The target is N4 gp14-like protein; the sequence shown may be one domain of it. The starting binder, a nanobody, serves as the first template.

Target sequence: METNHMVFVFGSNNAGIHGAGAALYARNNKGAEMGVGEGPTGMSYALPTKYRAHGGRLVTCHISDVAKAVQRFMDFAKEHSYMSFQVTRIGCGLAGFHDSDIAPLFQAAPDNCYFSEAWKPWLKPTAKYWGNE

Starting binder sequence: QVQLQESGGGLVQAGGSLRLSCAASGRTDLIKIMGWFRQAPGTEREFVAAIVVSDLKTYYADSVKGRFTISIDKAKNTVYLQMNSLKPEDTAVYYCAAFVIDERGEEYDYWGQGTQVTVSS

The two are predicted to dock like this:
Amino acid sequence: METNHMVFVFGSNNAGIHGAGAALYARNNKGAEMGVGEGPTGMSYALPTKYRAHGGRLVTCHISDVAKAVQRFMDFAKEHSYMSFQVTRIGCGLAGFHDSDIAPLFQAAPDNCYFSEAWKPWLKPTAKYWGNE
Amino acid sequence: QVQLQESGGGLVQAGGSLRLSCAASGRTDLIKIMGWFRQAPGTEREFVAAIVVSDLKTYYADSVKGRFTISIDKAKNTVYLQMNSLKPEDTAVYYCAAFVIDERGEEYDYWGQGTQVTVSS
């Protein structure tokens, strides 16, 4: 599926230092703004999933904080039905959650959200998919 | 593994200038981005400026564009913030930050202790 018209939803650290992985990609390709750790910038939406642990290591937030951030995203997506959202496997990289921890948080997502096909086991039968990443 | 020390803060009249410095030490070879954030009493910390070490690309908050300039001296591992045309609303503690990726691919951010900038009207 072509995704170039979609808002790219990526996991961010709360300071918005978009320096690696999906955040770097979003900064370089989707208009993600430095310093913005949550919400829409350019053709992207930052969803905060990381905080600084002891020693400065950026780690995935507690699941309850991620769930709250996911709900804020879904509320935003519902309010902006004219946009389409490419939701990445947020929080599921090397440092993070399994798909089974995060994907269920998106079960109530509005119809303008598209997901990785890897999340199919946890989403409603009517969910839409942009591809596999 | 990275330590940051800010300097250059102080009291300045509106319309004046200050130059902040942030010296990095430790594993500075791993630093990918250096930047400045600020926080005024009763507000959330906000982004001010950043520079990507590899290509020197710079980013600025809208509120400071055209007035502030970030630069880096790679040989000294020091980032600077030249602040011109200062306004009372620029009054804040300014924090230096460094984003690092280690040899294992783990991401870190390091922060300085902050330096006070006060702009009087």
């Amino acid at each position: 599926m072509e995704t170039n018209h979609m808002v790219f939803v990526f996991g961010s650290n709360n300071a918005g230092i978009h320096g690696a992985g999906a955040a770097l990609y979003a900064r370089n390709n989707k208009g993600a703004e430095m310093g913005v750790g949550e919400g829409p910038t350019g053709m992207s939406y930052a969803l905060p999933t990381k905080y600084r642990a002891h020693g400065g290591r950026l780690v995935t937030c507690h699941i309850s904080d991620v769930a709250k951030a996911v709900q804020r995203f879904m509320d935003f997506a519902k309010e902006h039905s004219y946009m389409s959202f490419q939701v990445t496997r947020i929080g599921c990289g090397l440092a993070g959650f399994h798909d089974s921890d995060i994907a269920p948080l998106f079960q109530a997502a509005p119809d303008n959200c598209y997901f990785s096909e890897a999340w199919k086991p946890w989403l409603k039968p009517t969910a839409k998919y942009w591809g596999n990443e | 593994q990275v330590q940051l020390q800010e300097s250059g803060g102080g009291l300045v009249q509106a319309g004046g200038s200050l130059r902040l410095s942030c010296a990095a030490s430790g594993r500075t070879d791993l630093i990918k981005i250096m930047g400045w954030f600020r926080q005024a009493p009763g507000t959330e910390r906000e982004f001010v400026a950043a520079i990507v070490v590899s290509d020197l690309k710079t980013y600025y908050a809208d509120s400071v564009k055209g007035r502030f300039t970030i630069s880096i001296d790679k040989a000294k591992n020091t980032v600077y913030l030249q602040m011109n045309s200062l306004k009372p609303e620029d009054t804040a503690v300014y924090y230096c930050a460094a984003f690092v990726i280690d040899e294992r691919g783990e991401e870190y951010d390091y922060w300085g202790q902050g330096t006070q900038v006060t702009v009087s009207s």

Residues are numbered sequentially along each chain. All structures and binding effects described here are computed, the latter from a model's own scoring of the interface, and none has been measured.

## Variant 1: Y108I and Y110R

Both swaps fall in CDR3 of the binder. In the template, Tyr108 lies against the target's Gly56 and Arg57, while Tyr110 makes only slight contact with the target's Gly55. The modelled interaction gets much weaker, and the template stays as it is. The model settles on no reliable pose, so the new contacts of Ile108 and Arg110 cannot be read. One possible factor is that Ile108 lacks the aromatic ring that Tyr108 sets beside Arg57.

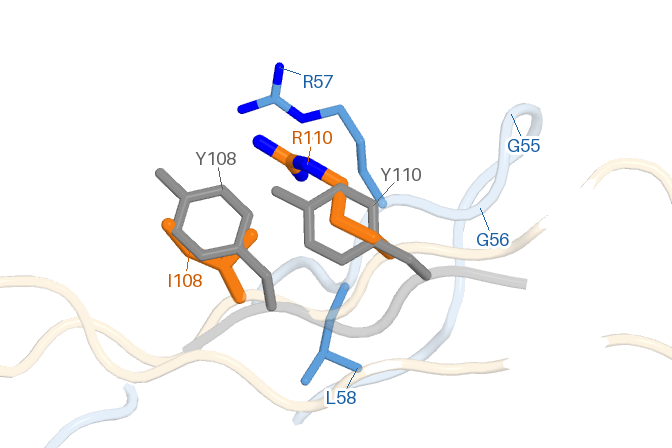
Close-up of Y108I and Y110R near the target's Gly55, Gly56, Arg57 and Leu58, with old side chains in gray, new ones in orange and target residues in blue. Each close-up shows one of several predicted models, with close polar atoms joined by dashes; the text follows the consensus of the predictions, so the two can differ.

## Variant 2: Y59M and E107M

Tyr59, in CDR2, hydrogen-bonds to the target's Arg27 and also touches Met34. Glu107, in CDR3, forms a salt bridge with the target's Lys50, touches Ala20 and Leu58, and pairs with Leu58 backbone to backbone. With methionine at both positions, predicted affinity is much lower, and neither swap is kept. No trustworthy pose emerges. Methionine is uncharged, so it cannot replace the salt bridge to Lys50, which probably contributes to the loss.

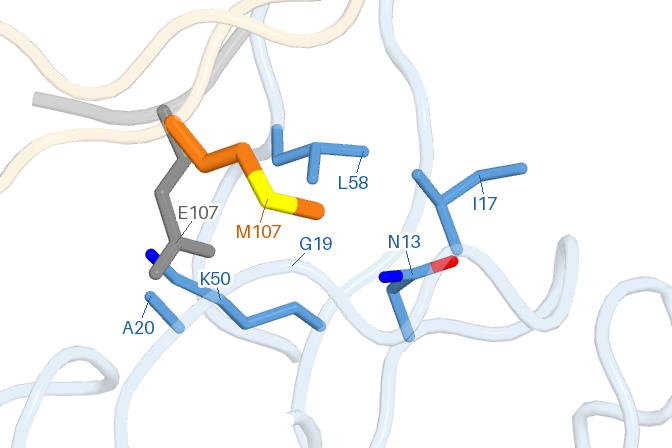
Close-up of E107M with the target's Asn13, Ile17, Gly19, Ala20, Lys50 and Leu58.

## Variant 3: F99Q and Y108F

Here two CDR3 residues change. Phe99 sits against the target's Ile17, Gly19 and Leu58, and Tyr108 against Gly56 and Arg57. This variant is expected to be a far weaker binder than the template, which is retained. The model is unsure how the pair would dock, so no contacts can be assigned. Gln99 puts a polar side chain where Phe99 met the nonpolar Ile17 and Leu58, a plausible part of the problem.

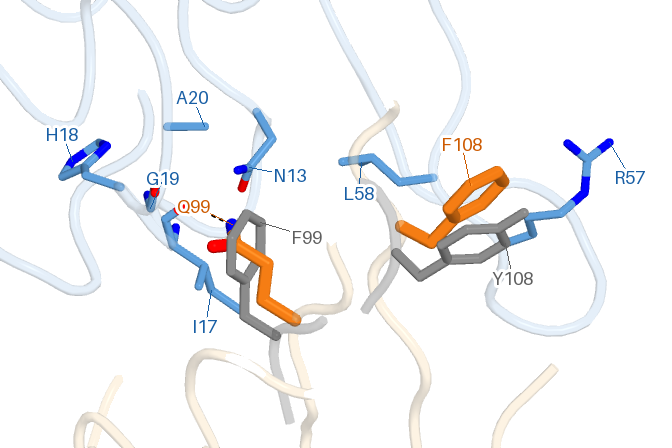
Close-up of F99Q and Y108F with the target's Asn13, Ile17, His18, Gly19, Ala20, Arg57 and Leu58.

## Variant 4: I33Q and Y59L

Ile33, in CDR1, rests against the target's Met34. Tyr59, in CDR2, touches the same methionine and hydrogen-bonds to Arg27. Predicted affinity drops a long way with both swaps in place, and the template does not change. The new arrangement cannot be modelled with confidence. Leu59 has no polar group with which to keep the hydrogen bond to Arg27, so that loss may matter, though the effect of Gln33 cannot be separated from it.

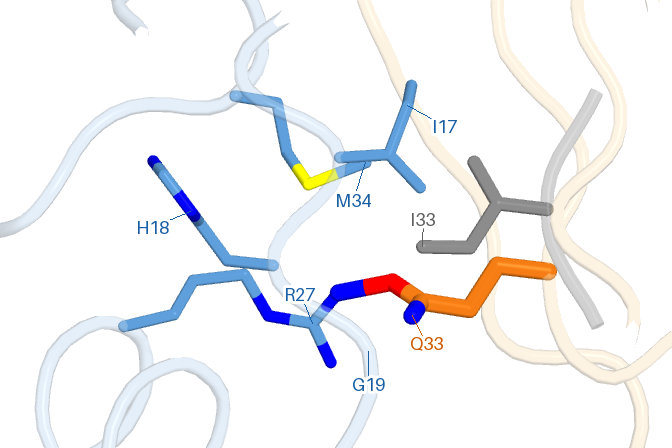
Close-up of I33Q with the target's Ile17, His18, Gly19, Arg27 and Met34.

## Variant 5: F99Y and Y110A

The CDR3 residue Phe99 is swapped for its close relative tyrosine, in a spot formed by the target's Ile17, Gly19 and Leu58. Tyr110, which only grazes Gly55, becomes alanine. The modelled interaction again gets much weaker, so the template carries on unaltered. No dependable pose is available for Tyr99 or Ala110. Tyr99 remains aromatic but adds a polar hydroxyl, which may suit this largely nonpolar spot less well.

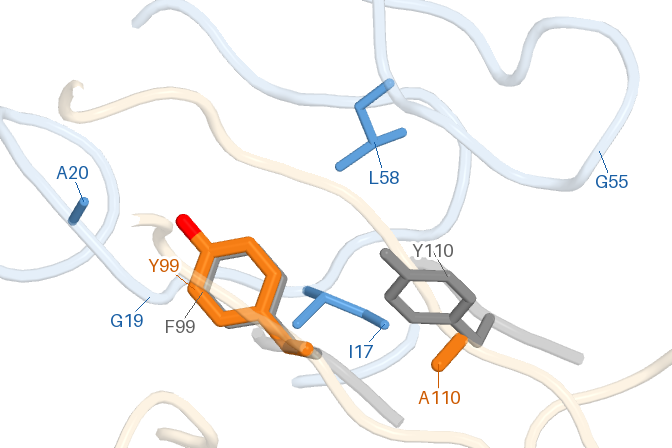
Close-up of F99Y and Y110A with the target's Ile17, Gly19, Ala20, Gly55 and Leu58.

## Variant 6: E107F and D109E

Two acidic CDR3 residues are swapped. Glu107 has its salt bridge with the target's Lys50 and its backbone pairing with Leu58. Asp109 has a salt bridge with Arg52, a backbone pairing with Gly56, and contact with Leu58. The variant is expected to bind far more weakly, and the template stands. Its pose is too uncertain to show what replaces these contacts. Phe107 carries no charge to offer Lys50, a likely cost; Glu109 keeps its charge but is longer, and its share is unknown.

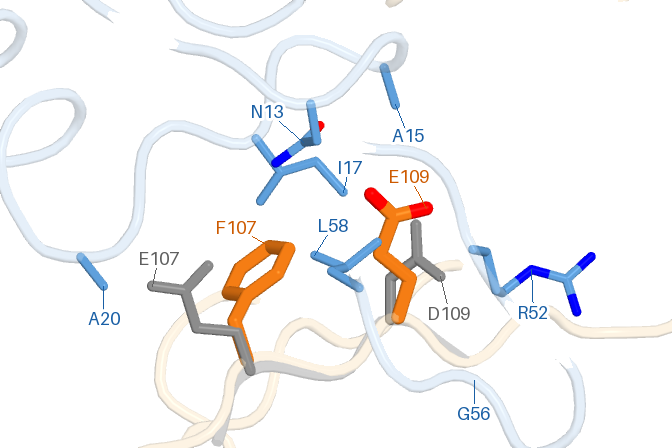
Close-up of E107F and D109E, with the variant laid onto the earlier design's pose, near the target's Asn13, Ala15, Ile17, Ala20, Arg52, Gly56 and Leu58.

## Variant 7: I33L and Y108F

Both swaps are conservative. Ile33 in CDR1 touches the target's Met34, and Tyr108 in CDR3 touches Gly56 and Arg57. Even so, predicted affinity is much lower, and neither swap is carried forward. The model commits to no pose for Leu33 and Phe108. Leucine is as nonpolar as isoleucine, and phenylalanine keeps the aromatic ring, so the known contacts do not explain the size of the drop.

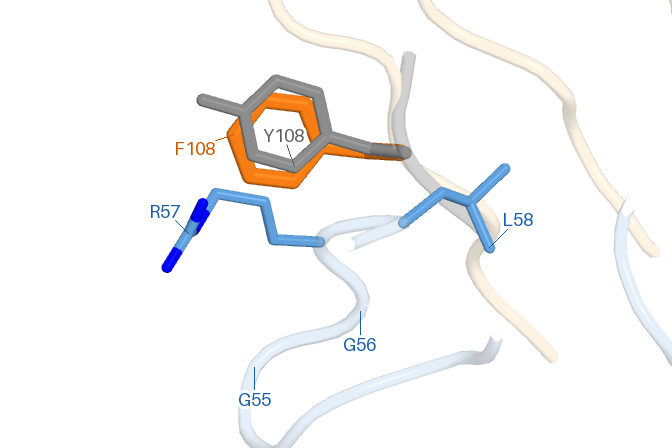
Close-up of Y108F with the target's Gly55, Gly56, Arg57 and Leu58.

## Variant 8: Y59V and E107D

In CDR2, Tyr59 gives up its place beside the target's Arg27 and Met34 to valine. In CDR3, Glu107, the partner of Lys50 and Leu58, becomes aspartate. The modelled interaction gets much weaker and the template is left alone. The interface cannot be placed with confidence. Val59 is small and nonpolar, so it cannot keep the hydrogen bond to Arg27. Asp107 retains the negative charge on a shorter side chain, and whether that hurts is not resolved here.

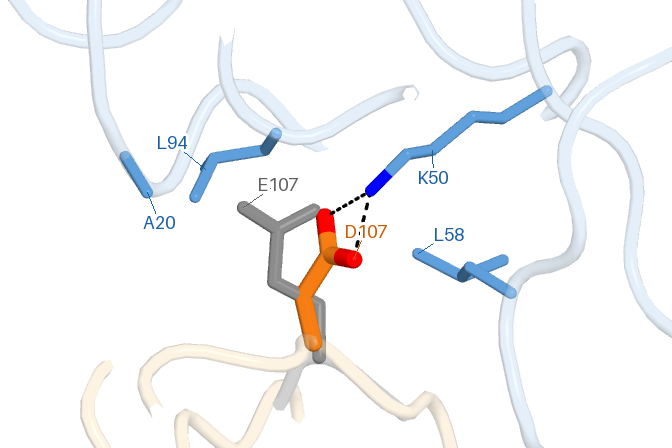
Close-up of E107D with the target's Ala20, Lys50, Leu58 and Leu94.

## Variant 9: E106R and D109Q

Glu106 and Asp109 both lie in CDR3, and each forms a salt bridge with an arginine of the target: Glu106 with Arg57, Asp109 with Arg52. Asp109 also touches Leu58 and pairs with the backbone of Gly56. This variant is expected to be a stronger binder, and both swaps enter the template. Arg106 now lies against Arg57 despite their like charges. Gln109 keeps the Gly56 pairing and the contacts with Arg52 and Leu58, reaches Ile17, hydrogen-bonds to Asn13, and its backbone hydrogen-bonds to Arg52. These added contacts may outweigh the lost salt bridges, but the two swaps were not tested apart.

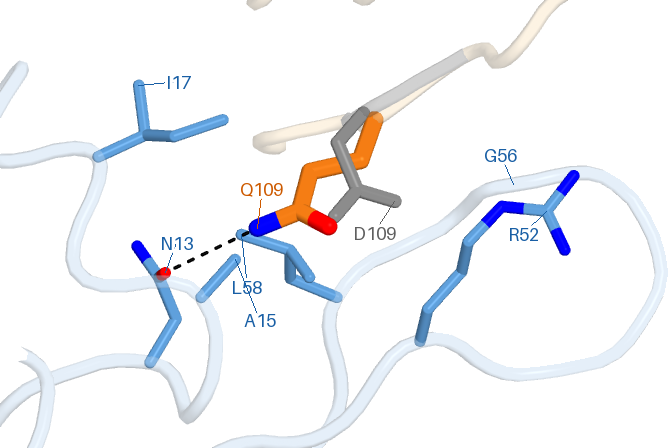
Close-up of D109Q with the target's Asn13, Ala15, Ile17, Arg52, Gly56 and Leu58.

## Variant 10: I33S and F99W

In the updated template, Ile33 of CDR1 touches the target's Ile17 as well as Met34, and Phe99 of CDR3 still meets Ile17, Gly19 and Leu58. With serine and tryptophan in their places, predicted affinity is much lower, so the template keeps Ile33 and Phe99. Ser33 is left with only slight contact to Ile17 and Met34, as might be expected of a small, polar side chain. Trp99 touches Ile17, Gly19 and Ala20 but no longer Leu58.

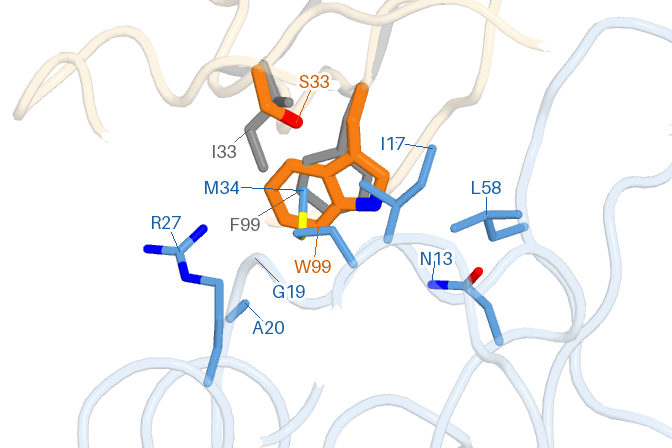
Close-up of F99W and I33S with the target's Asn13, Ile17, Gly19, Ala20, Arg27, Met34 and Leu58.

## Variant 11: I33P and Y59W

Ile33 again meets the target's Ile17 and Met34, and Tyr59 again contacts Met34 and hydrogen-bonds to Arg27. The proline and tryptophan swaps are predicted to make a far weaker binder, and the template is unchanged. No firm pose results. Proline restricts the backbone, which could disturb CDR1, while Trp59 is aromatic but bulkier than tyrosine; the two effects cannot be told apart.

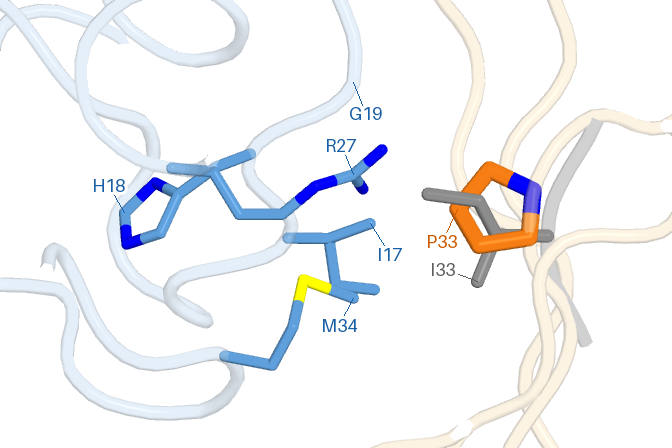
Close-up of I33P with the target's Ile17, His18, Gly19, Arg27 and Met34.

## Variant 12: V52L and G105D

Val52, in CDR2, has only a glancing contact with the target's Arg27, and Gly105, in CDR3, has no steady contact with the target. The modelled interaction gets weaker, and the template is kept. Leu52 does sit more fully against Arg27, while Asp105 still finds no steady partner. Elsewhere, Ile33 loses its contact with Ile17. These small changes offer no clear reason for the result.

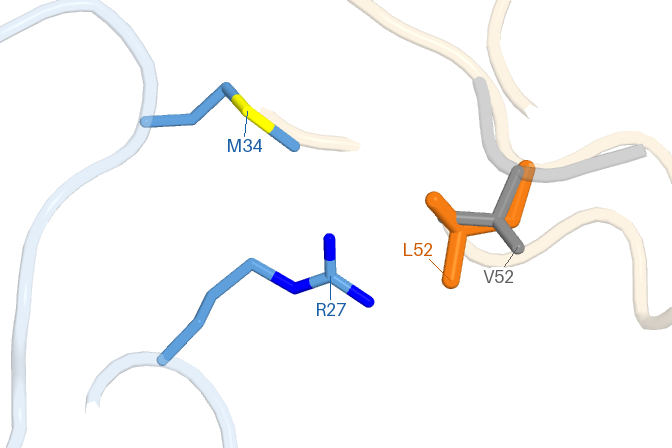
Close-up of V52L with the target's Arg27 and Met34.

## Variant 13: A50W and A97Y

Two alanines are exchanged for large aromatic residues. Ala50, in CDR2, touches the target's Met34, and Ala97, in CDR3, lies at the edge of contact with Ile17. Predicted affinity is much lower, and both alanines stay in the template. The model cannot place the new side chains reliably. Both are far bigger than alanine, so crowding is a reasonable suspicion.

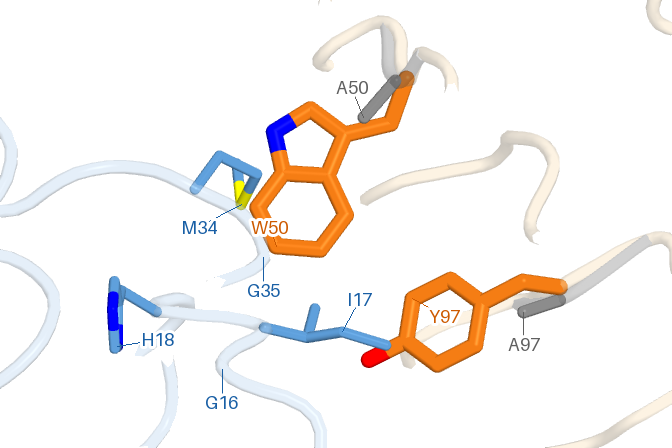
Close-up of A50W and A97Y, with the variant laid onto the earlier design's pose, near the target's Gly16, Ile17, His18, Met34 and Gly35.

## Variant 14: I33T and Y108H

Ile33 in CDR1 contacts the target's Ile17 and Met34, and Tyr108 in CDR3 contacts Gly56 and Arg57. The variant with threonine and histidine is expected to be a much weaker binder, and neither swap is adopted. Its pose remains unresolved. Thr33 is more polar than isoleucine, which fits poorly with nonpolar neighbours such as Ile17 and Met34 and may explain part of the loss.

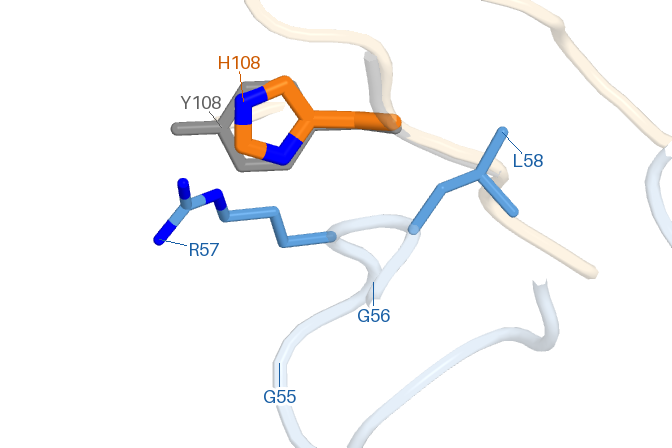
Close-up of Y108H with the target's Gly55, Gly56, Arg57 and Leu58.

## Variant 15: I33F and E107D

Ile33 touches the target's Ile17 and Met34. Glu107 holds its salt bridge with Lys50, its backbone pairing with Leu58 and its contact with that residue. The modelled interaction gets much weaker, leaving the template in place. Yet Phe33 still reaches Ile17 and Met34, and Asp107 keeps every listed contact of Glu107. Nearby, Phe37 of the binder gains Gly35 while Ala50 loses Met34. So modest a rearrangement does not account for so large a drop.

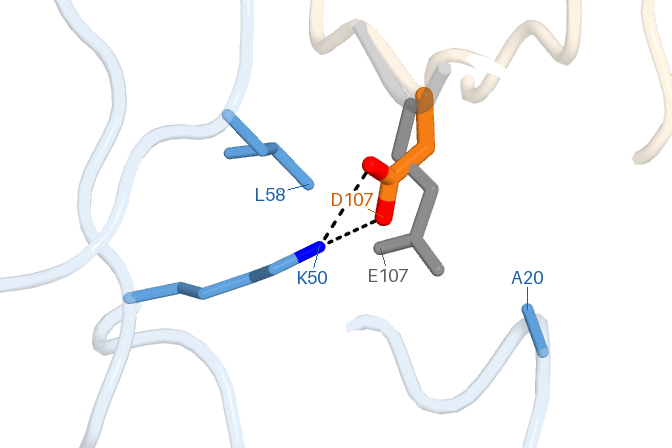
Close-up of E107D with the target's Ala20, Lys50 and Leu58.

## Variant 16: Y108W and Q109L

Two neighbours in CDR3 change. Tyr108 lies against the target's Gly56 and Arg57. Gln109 hydrogen-bonds to Asn13, touches Ile17, Arg52 and Leu58, and makes backbone hydrogen bonds to Arg52 and Gly56. Predicted affinity is much higher, and both swaps join the template. Trp108 extends its contact to Gly55. Leu109 gives up the bond to Asn13 but keeps the other contacts. Phe47 gains Ile17, while Ile33 loses it. A larger aromatic surface at 108 and a nonpolar side chain beside Ile17 and Leu58 are both plausible causes, not separated here.

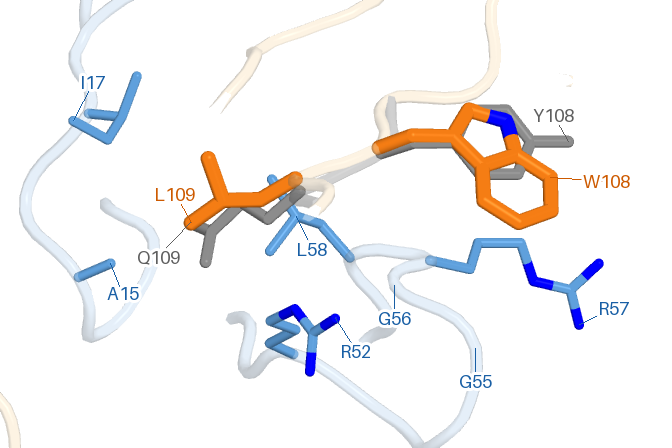
Close-up of Q109L and Y108W with the target's Ala15, Ile17, Arg52, Gly55, Gly56, Arg57 and Leu58.

## Best design

The best design is this last template, which differs from the starting binder by E106R, Y108W and D109L. It is predicted to bind far more strongly than the start.

Final binder sequence: QVQLQESGGGLVQAGGSLRLSCAASGRTDLIKIMGWFRQAPGTEREFVAAIVVSDLKTYYADSVKGRFTISIDKAKNTVYLQMNSLKPEDTAVYYCAAFVIDERGREWLYWGQGTQVTVSS

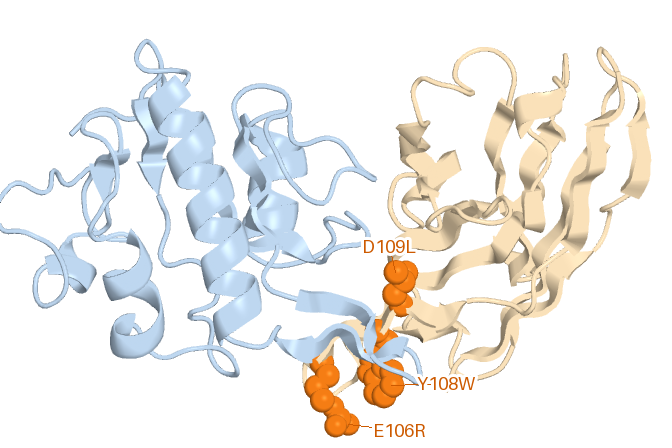
The whole final complex, with the target in pale blue, the binder in pale orange and the side chains that differ from the start, Arg106, Trp108 and Leu109, as orange spheres.

## What this target favors in a binder

The predictions favor a CDR3 that lies along the target's Arg52 to Leu58 stretch, supported by CDR1 and CDR2 around Arg27 and Met34. Position 108 seems to want a large aromatic: tryptophan appears in the best design, while isoleucine, phenylalanine and histidine appear only in much weaker variants. At 109, the acid is dispensable, since glutamine and then leucine accompany gains while the backbone pairing with Gly56 persists. Arg106 comes along with those gains, but its own effect is unknown, and it sits near the like-charged Arg57.

Elsewhere the predictions favor keeping what is there: isoleucine at 33, phenylalanine at 99, tyrosine at 59 for its bond to Arg27, and glutamate at 107 facing Lys50. Every replacement tried at these four positions comes with a large predicted loss, even close relatives such as I33L, F99Y and E107D. Small residues look safest at 50 and 97, where large aromatics were tried together and fared badly. Because all swaps were made in pairs, the blame for any single one remains tentative.